# A two-helix minibinder against an HTH crp-type domain-containing protein

A site that mixes hydrocarbon with charge asks two things of a binder: nonpolar side chains must be covered closely enough to exclude water, and charged groups must stay solvated or find a partner. Such a site, formed mainly by helices, lies on the HTH crp-type domain-containing protein from the Microgenomates group. The sequence used here may be a single domain of that protein.

Target: MTQNSLKKIEKFFEEKKPIFLKKNEIILRPDQSPPGVFYIQKGSIKVYYITEDGEEKLHIIYAVGEFFPLTWIFKGTLKNVYYEALESSILRCAKKDEFLDFLKSDPDTLIFITTYLAGVVNIFVERVNSLEITKAYPRFVSMLLFLAERFGIKKYGKTIINIPITHKDIANSINMTRETASREFEKLKNKGLAGYEDRKIVINDLKKLERELYKNYERIPI

Starting design, a minibinder of 63 residues: DDERKRLANFVEALLKELRKALSKLSDFVKNGDDGGDDFFFFHALEELIEILKEILAILEKSR

Structure prediction before any mutation:
């Protein structure tokens, strides 16, 4: 079901002209009206606000198979956010009305979009629940476990978080300074629980990392 | 049609969970003097609610 719907969405976007982005290239700015619906064929996109104090606050990260800007697609509302490539990326762009017509004409794709949005809901529910964790160490561990679930790939018994996320990006997502996030990562590194491979965060033993969390965090069922 | 109803019920459940999360976030902000860092979660949750409402409207229309 969902695999067939994914193929239909991929086929819909494969006919569109590719857009190539370099790392850190901004595809959409707050004042910019989108030219259409963007689909990520390869790479990843960081979505963030800039506060009045000039600080970045991470909203969400989109990866392969995802599309944006969702609120504009369905409501026409523009957000005060930046969309920036985390890595070299390939996007496809479709006209809004054409994409909406595609969704309305095919019940299978509507099921897929709804299932996708359920995943996004879970992301934000987990982030809200992580705010109940007052201590920096378990909060940081919770975020790494979340990133591993969403972006993790297994390699040689380890889990690689397969996006080039920085300590600053993680800090911006969980109300922590970059310096504090780096200190918490160093604690994990010293325990042999985490490291880096090719500038990506590696979790050496996912189950051991999970045990670090159980002291102060309660998972919400979905 | 049964499939559409099941999907609509699923969307209703998602909306309920999002409203709970928004309420929880609101309480967190009220209890803190400086809740600015949590502010963009409000926007994210509100946007998701808006999107799911549009999906529900599509699902509830008959042909």

All structures are computed, and each change in binding is a prediction from the modelled interface, not a measurement. Every mutant is made from, and compared with, the best design so far, called the parent. Mutations always refer to the binder.

## The two helices of the binder

The starting design has no reliable placement on the target, so its residues cannot be assigned contacts.

L18N, in helix 1, is predicted to bind more weakly. Neither parent nor mutant docks convincingly, so no lost contact can be named. Asparagine is polar and a poorer helix former than leucine, and either property could be responsible.

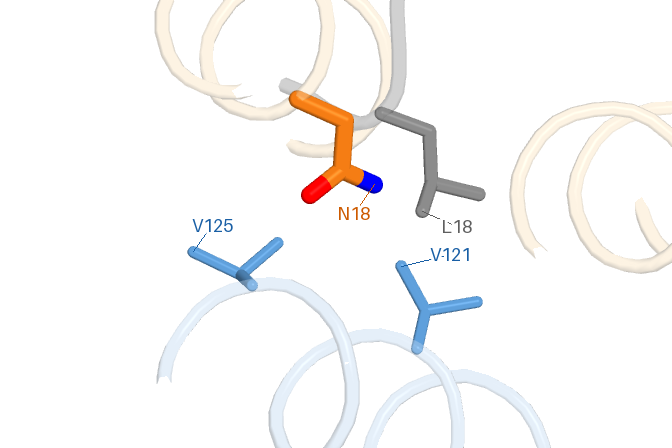
L18N near target Val121 and Val125, with the old side chain in gray, the new one in orange and target residues in blue. Each close-up shows one of several predicted models, with close polar atoms joined by dashes; the discussion ignores those that don't recur across predictions.

With F40D, in helix 2, predicted binding is also weaker. A broad aromatic ring gives way to a small carboxylate. The loss of nonpolar surface is a plausible cause, although the pose remains uncertain.

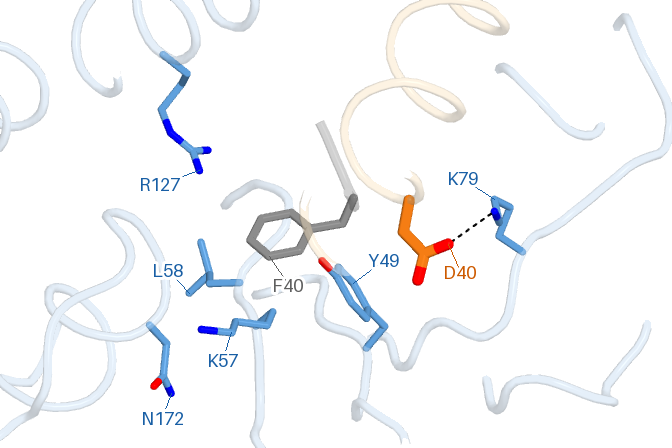
F40D with target residues including Tyr49, Lys57 and Arg127.

The L45R mutant is expected to bind more weakly than the parent. Arginine brings a long, charged side chain to a nonpolar position in helix 2, where it may be costly to bury. There are no dependable contacts against which to check this.

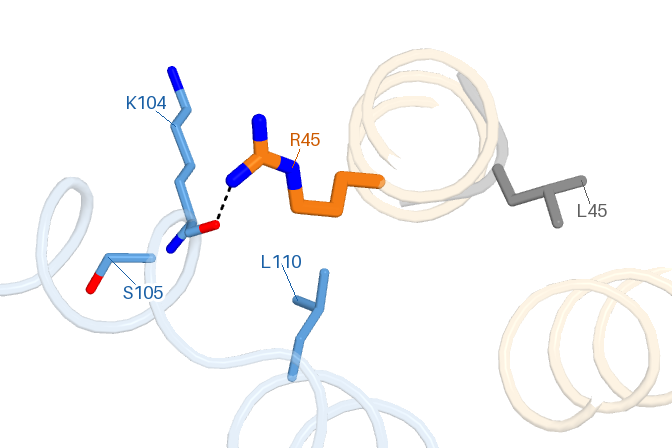
L45R with target Lys104, Ser105 and Leu110, the old binder superimposed on the new pose.

Further along helix 2, L52N weakens predicted binding. The mutant is again poorly placed, so the effect could arise in the binder's own packing or at the interface.

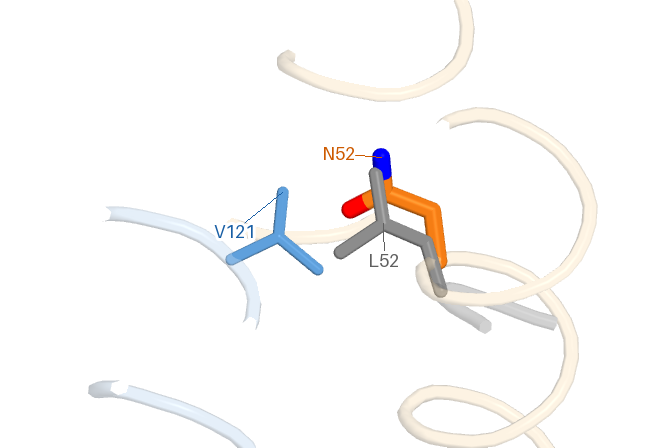
L52N with target Val121, the old binder superimposed on the new pose.

D38E leaves predicted binding essentially unchanged. It keeps the negative charge near the start of helix 2 and lengthens the side chain by one methylene, without producing a settled pose.

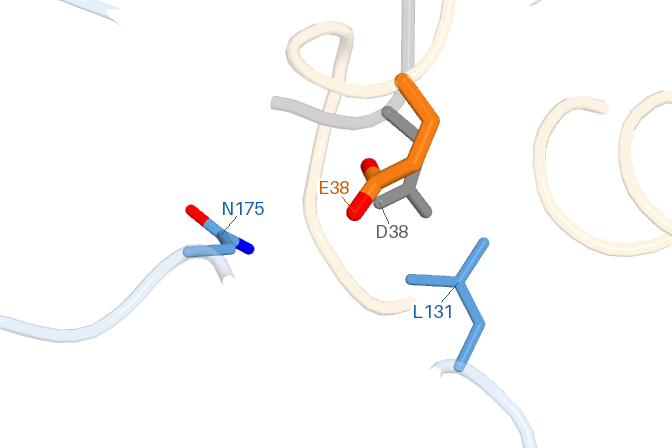
D38E with target Leu131 and Asn175.

The I51V mutant is predicted to bind about as well as the parent. Valine preserves the branched, nonpolar character of this helix 2 residue with one carbon fewer. Because neither design docks reliably, this says little about what a well-formed interface would tolerate.

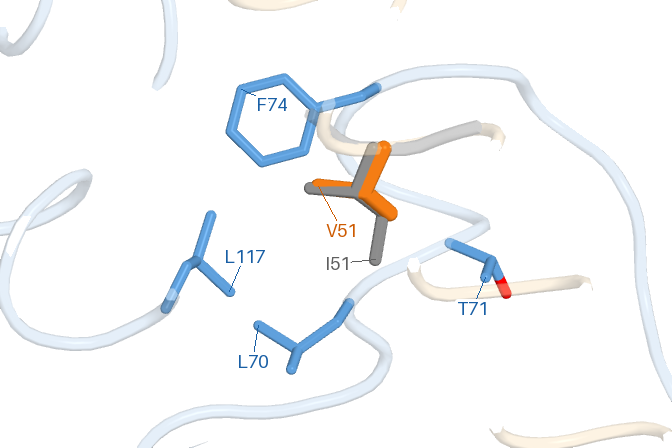
I51V with target Leu70, Thr71, Phe74 and Leu117.

## Position 47 and the facing target residues

E47D is predicted to bind more tightly, and it becomes the parent. Where the glutamate design has no trustworthy pose, the mutant has a defined one. Binder Asp47, in helix 2, rests against target Thr71 and forms salt bridges with target Lys75 and Lys79. The charge is unchanged, so the benefit probably comes from geometry: the shorter side chain may hold its carboxylate where both lysines can reach it. The mutants that follow carry Asp47 unless it is itself replaced.

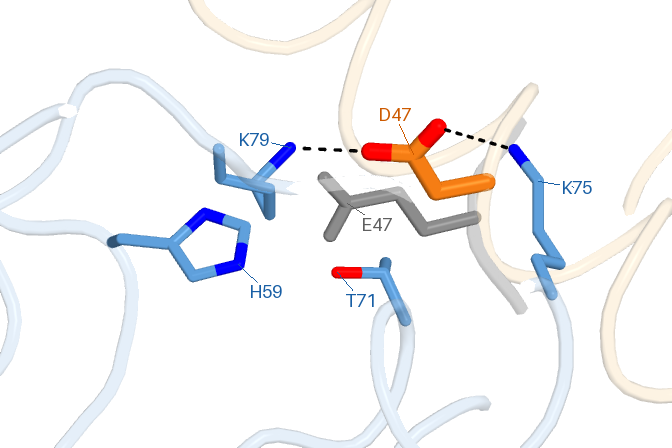
E47D with target His59, Thr71, Lys75 and Lys79.

## The central helical face and its margins

For I51Y, the prediction is much weaker binding. In the parent, binder Ile51 nestles among target Leu70, Thr71, Phe74, Lys75 and Leu117, whereas the mutant loses its defined pose. Tyrosine is considerably larger and ends in a hydroxyl. Together with the neutral result for valine in the earlier parent, this suggests a recess suited to a compact aliphatic group.

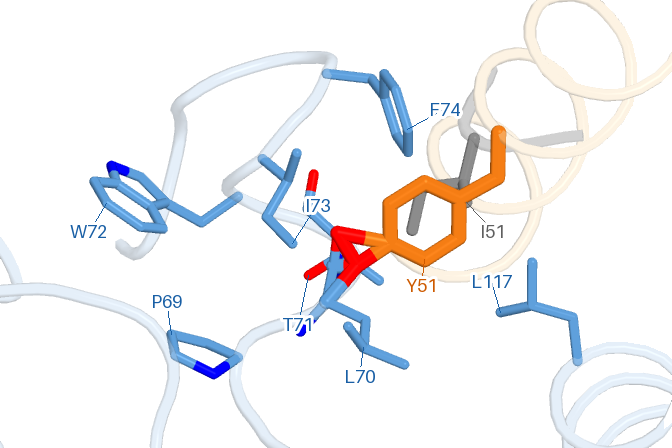
I51Y with target residues including Leu70, Thr71, Phe74 and Leu117.

The L25W mutant is likewise predicted to bind far more weakly. Binder Leu25, in helix 1, only grazes target Val128 and Leu131, and with tryptophan the complex is no longer reliably modelled. Such light contact hardly explains so large a loss. The indole may crowd the target or disturb the packing between the binder's helices, so a loosely touching residue need not mark room for a bigger one.

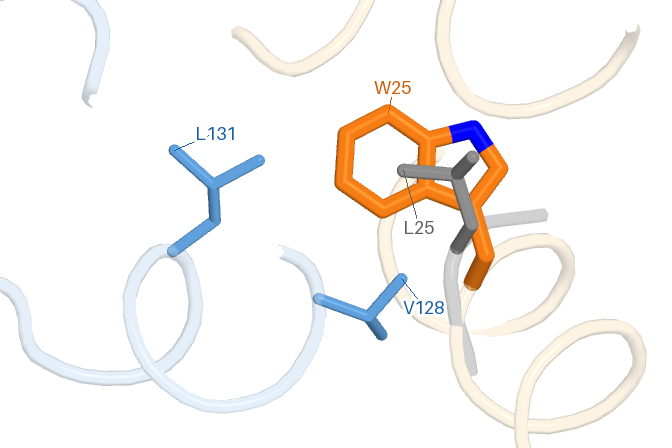
L25W with target Val128 and Leu131.

L18R brings a large drop in predicted binding. Binder Leu18 lies against target Val121 in the parent, and the arginine mutant has no dependable placement. A valine offers nothing to compensate a charged group for lost water. Since asparagine also weakens the prediction here, the position appears to need a nonpolar side chain.

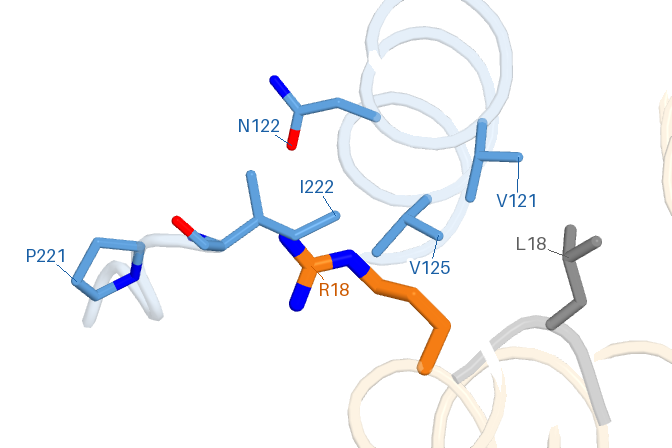
L18R with target residues including Val121, Asn122 and Val125, the mutant superimposed on the parent's pose.

With D47A, the binder is expected to bind more weakly. Alanine still touches target Thr71, but the salt bridges to Lys75 and Lys79 disappear. Elsewhere, binder Glu54 gains contact with target Phe74, and binder Ile51 loses contact with Lys75. Aspartate thus outperforms both a shorter neutral residue and a longer acidic one, which suggests that charge and reach matter together.

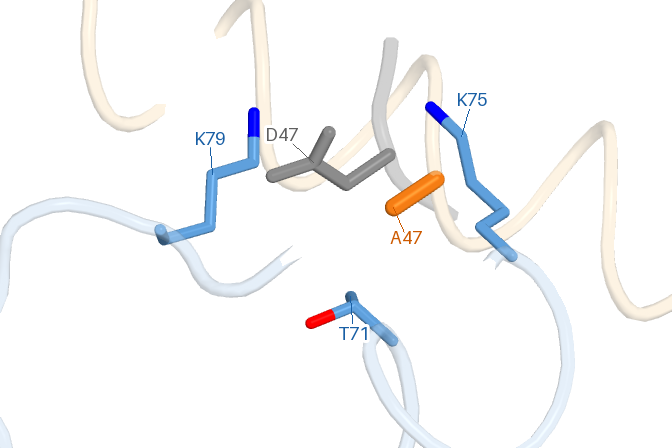
D47A with target Thr71, Lys75 and Lys79.

A21V is predicted to bind more weakly than the parent. The methyl group of binder Ala21, in helix 1, meets target Val125, and the pose becomes uncertain when valine replaces it. The helices may approach too closely here to admit a branched side chain. Valine's lower helix propensity could also contribute.

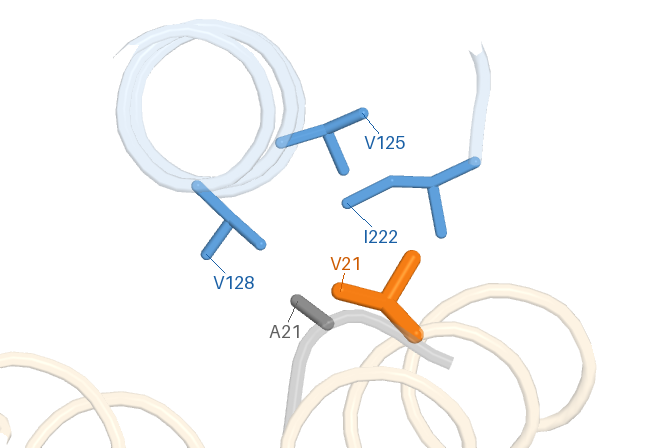
A21V with target Val125, Val128 and Ile222.

Weaker binding is also predicted for A44R. Binder Ala44, in helix 2, sits against target Phe124, while the mutant cannot be placed with confidence. Arginine adds both bulk and positive charge one turn from Asp47 and its lysine partners. Crowding and repulsion are both plausible, and this mutant does not separate them.

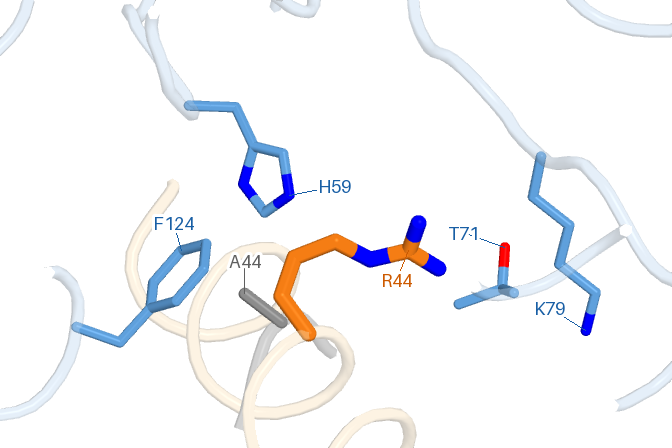
A44R with target His59, Thr71, Lys79 and Phe124.

The L48S mutant is expected to bind much more weakly. Binder Leu48 covers target Val120 and Phe124 from the middle of helix 2, and serine leaves no well-defined complex. A small hydroxyl-bearing residue probably cannot fill the same space or shield these hydrophobic partners from water.

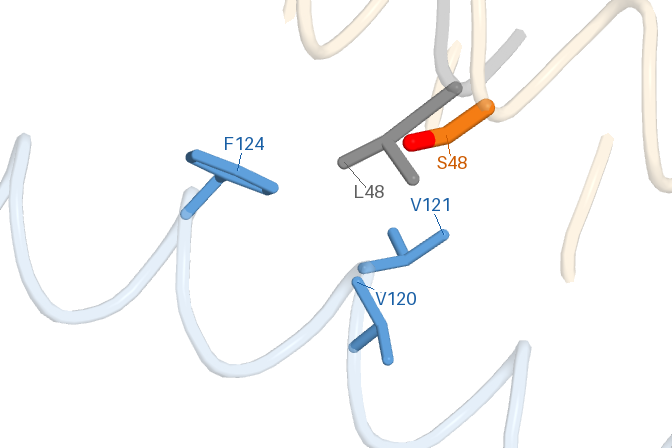
L48S with target Val120, Val121 and Phe124.

F40D, now made in the Asp47 parent, sharply weakens predicted binding. Binder Phe40 lies against target Tyr49, on a strand, and the aspartate mutant loses the pose. A carboxylate is a poor substitute for this pairing of aromatic side chains. The penalty exceeds that seen in the starting design, perhaps because there is now an organized interface to lose.

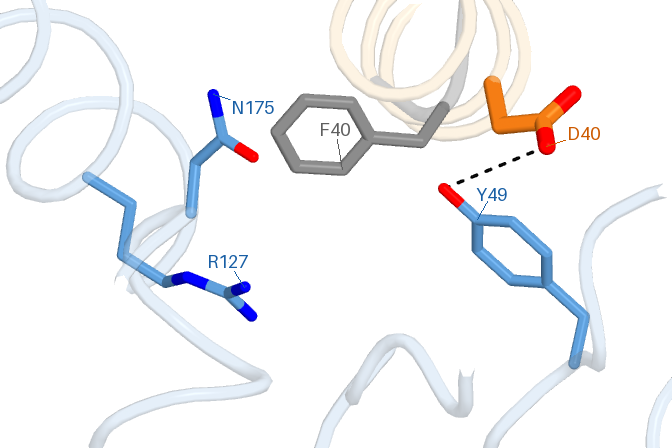
F40D with target Tyr49, Arg127 and Asn175.

For F28Q, predicted binding is far weaker. Binder Phe28, late in helix 1, contacts target Leu131, whereas the glutamine mutant has no secure docking position. The flexible, polar amide presumably covers the leucine less well than a flat hydrophobic ring, and it may also support the binder's fold less well.

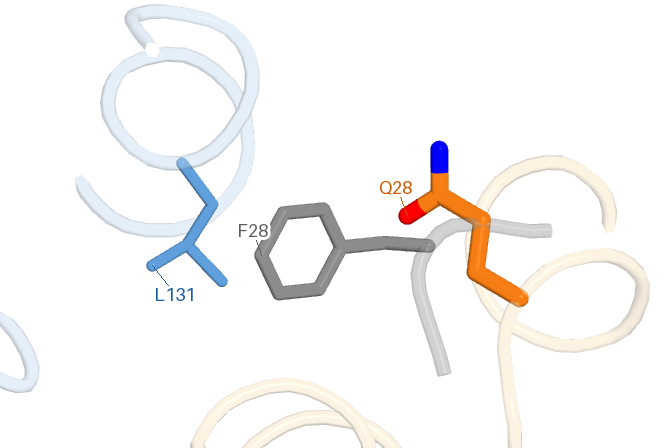
F28Q with target Leu131.

## The C-terminal part of helix 2

I55F is predicted to bind much more tightly, and it replaces the parent. Binder Ile55 touches target Phe74 and Leu117. Phenylalanine keeps both contacts and extends to target Leu110, Ile113 and Thr114. The neighbouring interface also grows, as binder Leu7 meets target Leu110 and binder Glu54 and Ile58 meet target Phe74.

The ring appears to fill a hydrophobic pocket that isoleucine only partly occupies, letting this end of the binder settle against the target. Positions 51 and 55 are one turn apart and both border Phe74 and Leu117, yet they respond oppositely to an aromatic residue. The likely difference is the space available, although the hydroxyl of Tyr51 may also play a part.

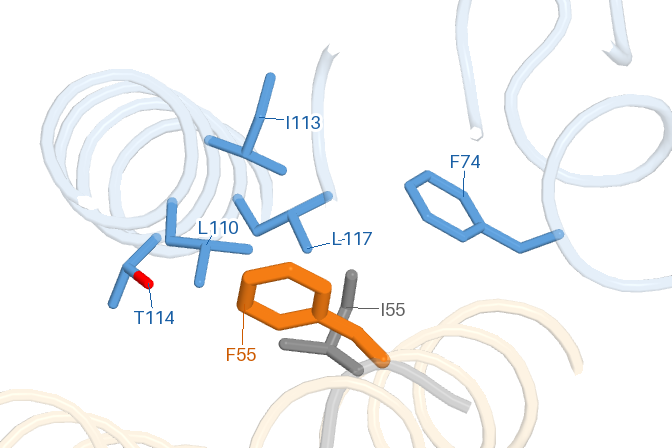
I55F with target Phe74, Leu110, Ile113, Thr114 and Leu117.

## The assembled interface

The best design carries E47D and I55F. It is predicted to bind far more tightly than the starting design, and its interface is modelled with confidence.

Final design: DDERKRLANFVEALLKELRKALSKLSDFVKNGDDGGDDFFFFHALEDLIEILKEFLAILEKSR

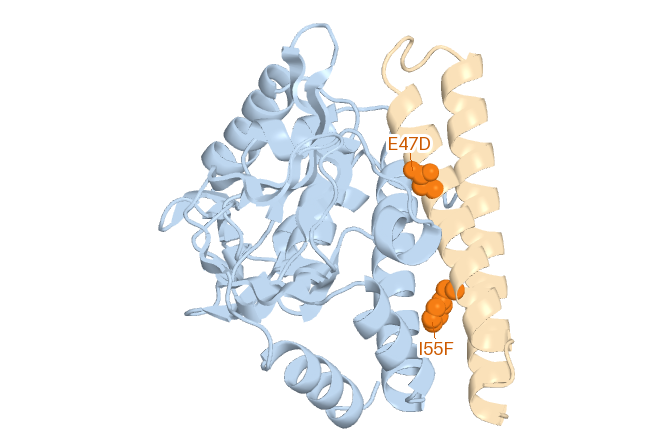
The whole final complex, with the target in pale blue, the binder in pale orange and the side chains that differ from the start as orange spheres.

## What the target asks of a binder

The predictions favor a continuous nonpolar face, contributed by both binder helices, along the target helix that includes Leu110, Leu117, Val121, Phe124 and Leu131. Helix 2 does best with phenylalanine at 55 in the pocket beside target Phe74, a compact aliphatic residue at 51, leucine at 48 over Val120 and Val121, and phenylalanine at 40 against Tyr49. Helix 1 does best with leucine at 18 and phenylalanine at 28. Binder Leu45 and Leu52 contact target Phe124 and Leu117, respectively, in the final model, and also appear worth keeping nonpolar. Alanine is preferred to the larger residues tried at 21 and 44.

At the margin, the predictions favor aspartate at 47, paired with target Lys75 and Lys79. The final model also has salt bridges from binder Lys24 to target Glu132 and from binder Asp37 to target Lys57, but no mutant tests their value.

The changes to avoid, on these predictions, are polar or charged replacements on the hydrophobic face, added bulk at 21, 25, 44 or 51, and lengthening or removing the acidic side chain at 47.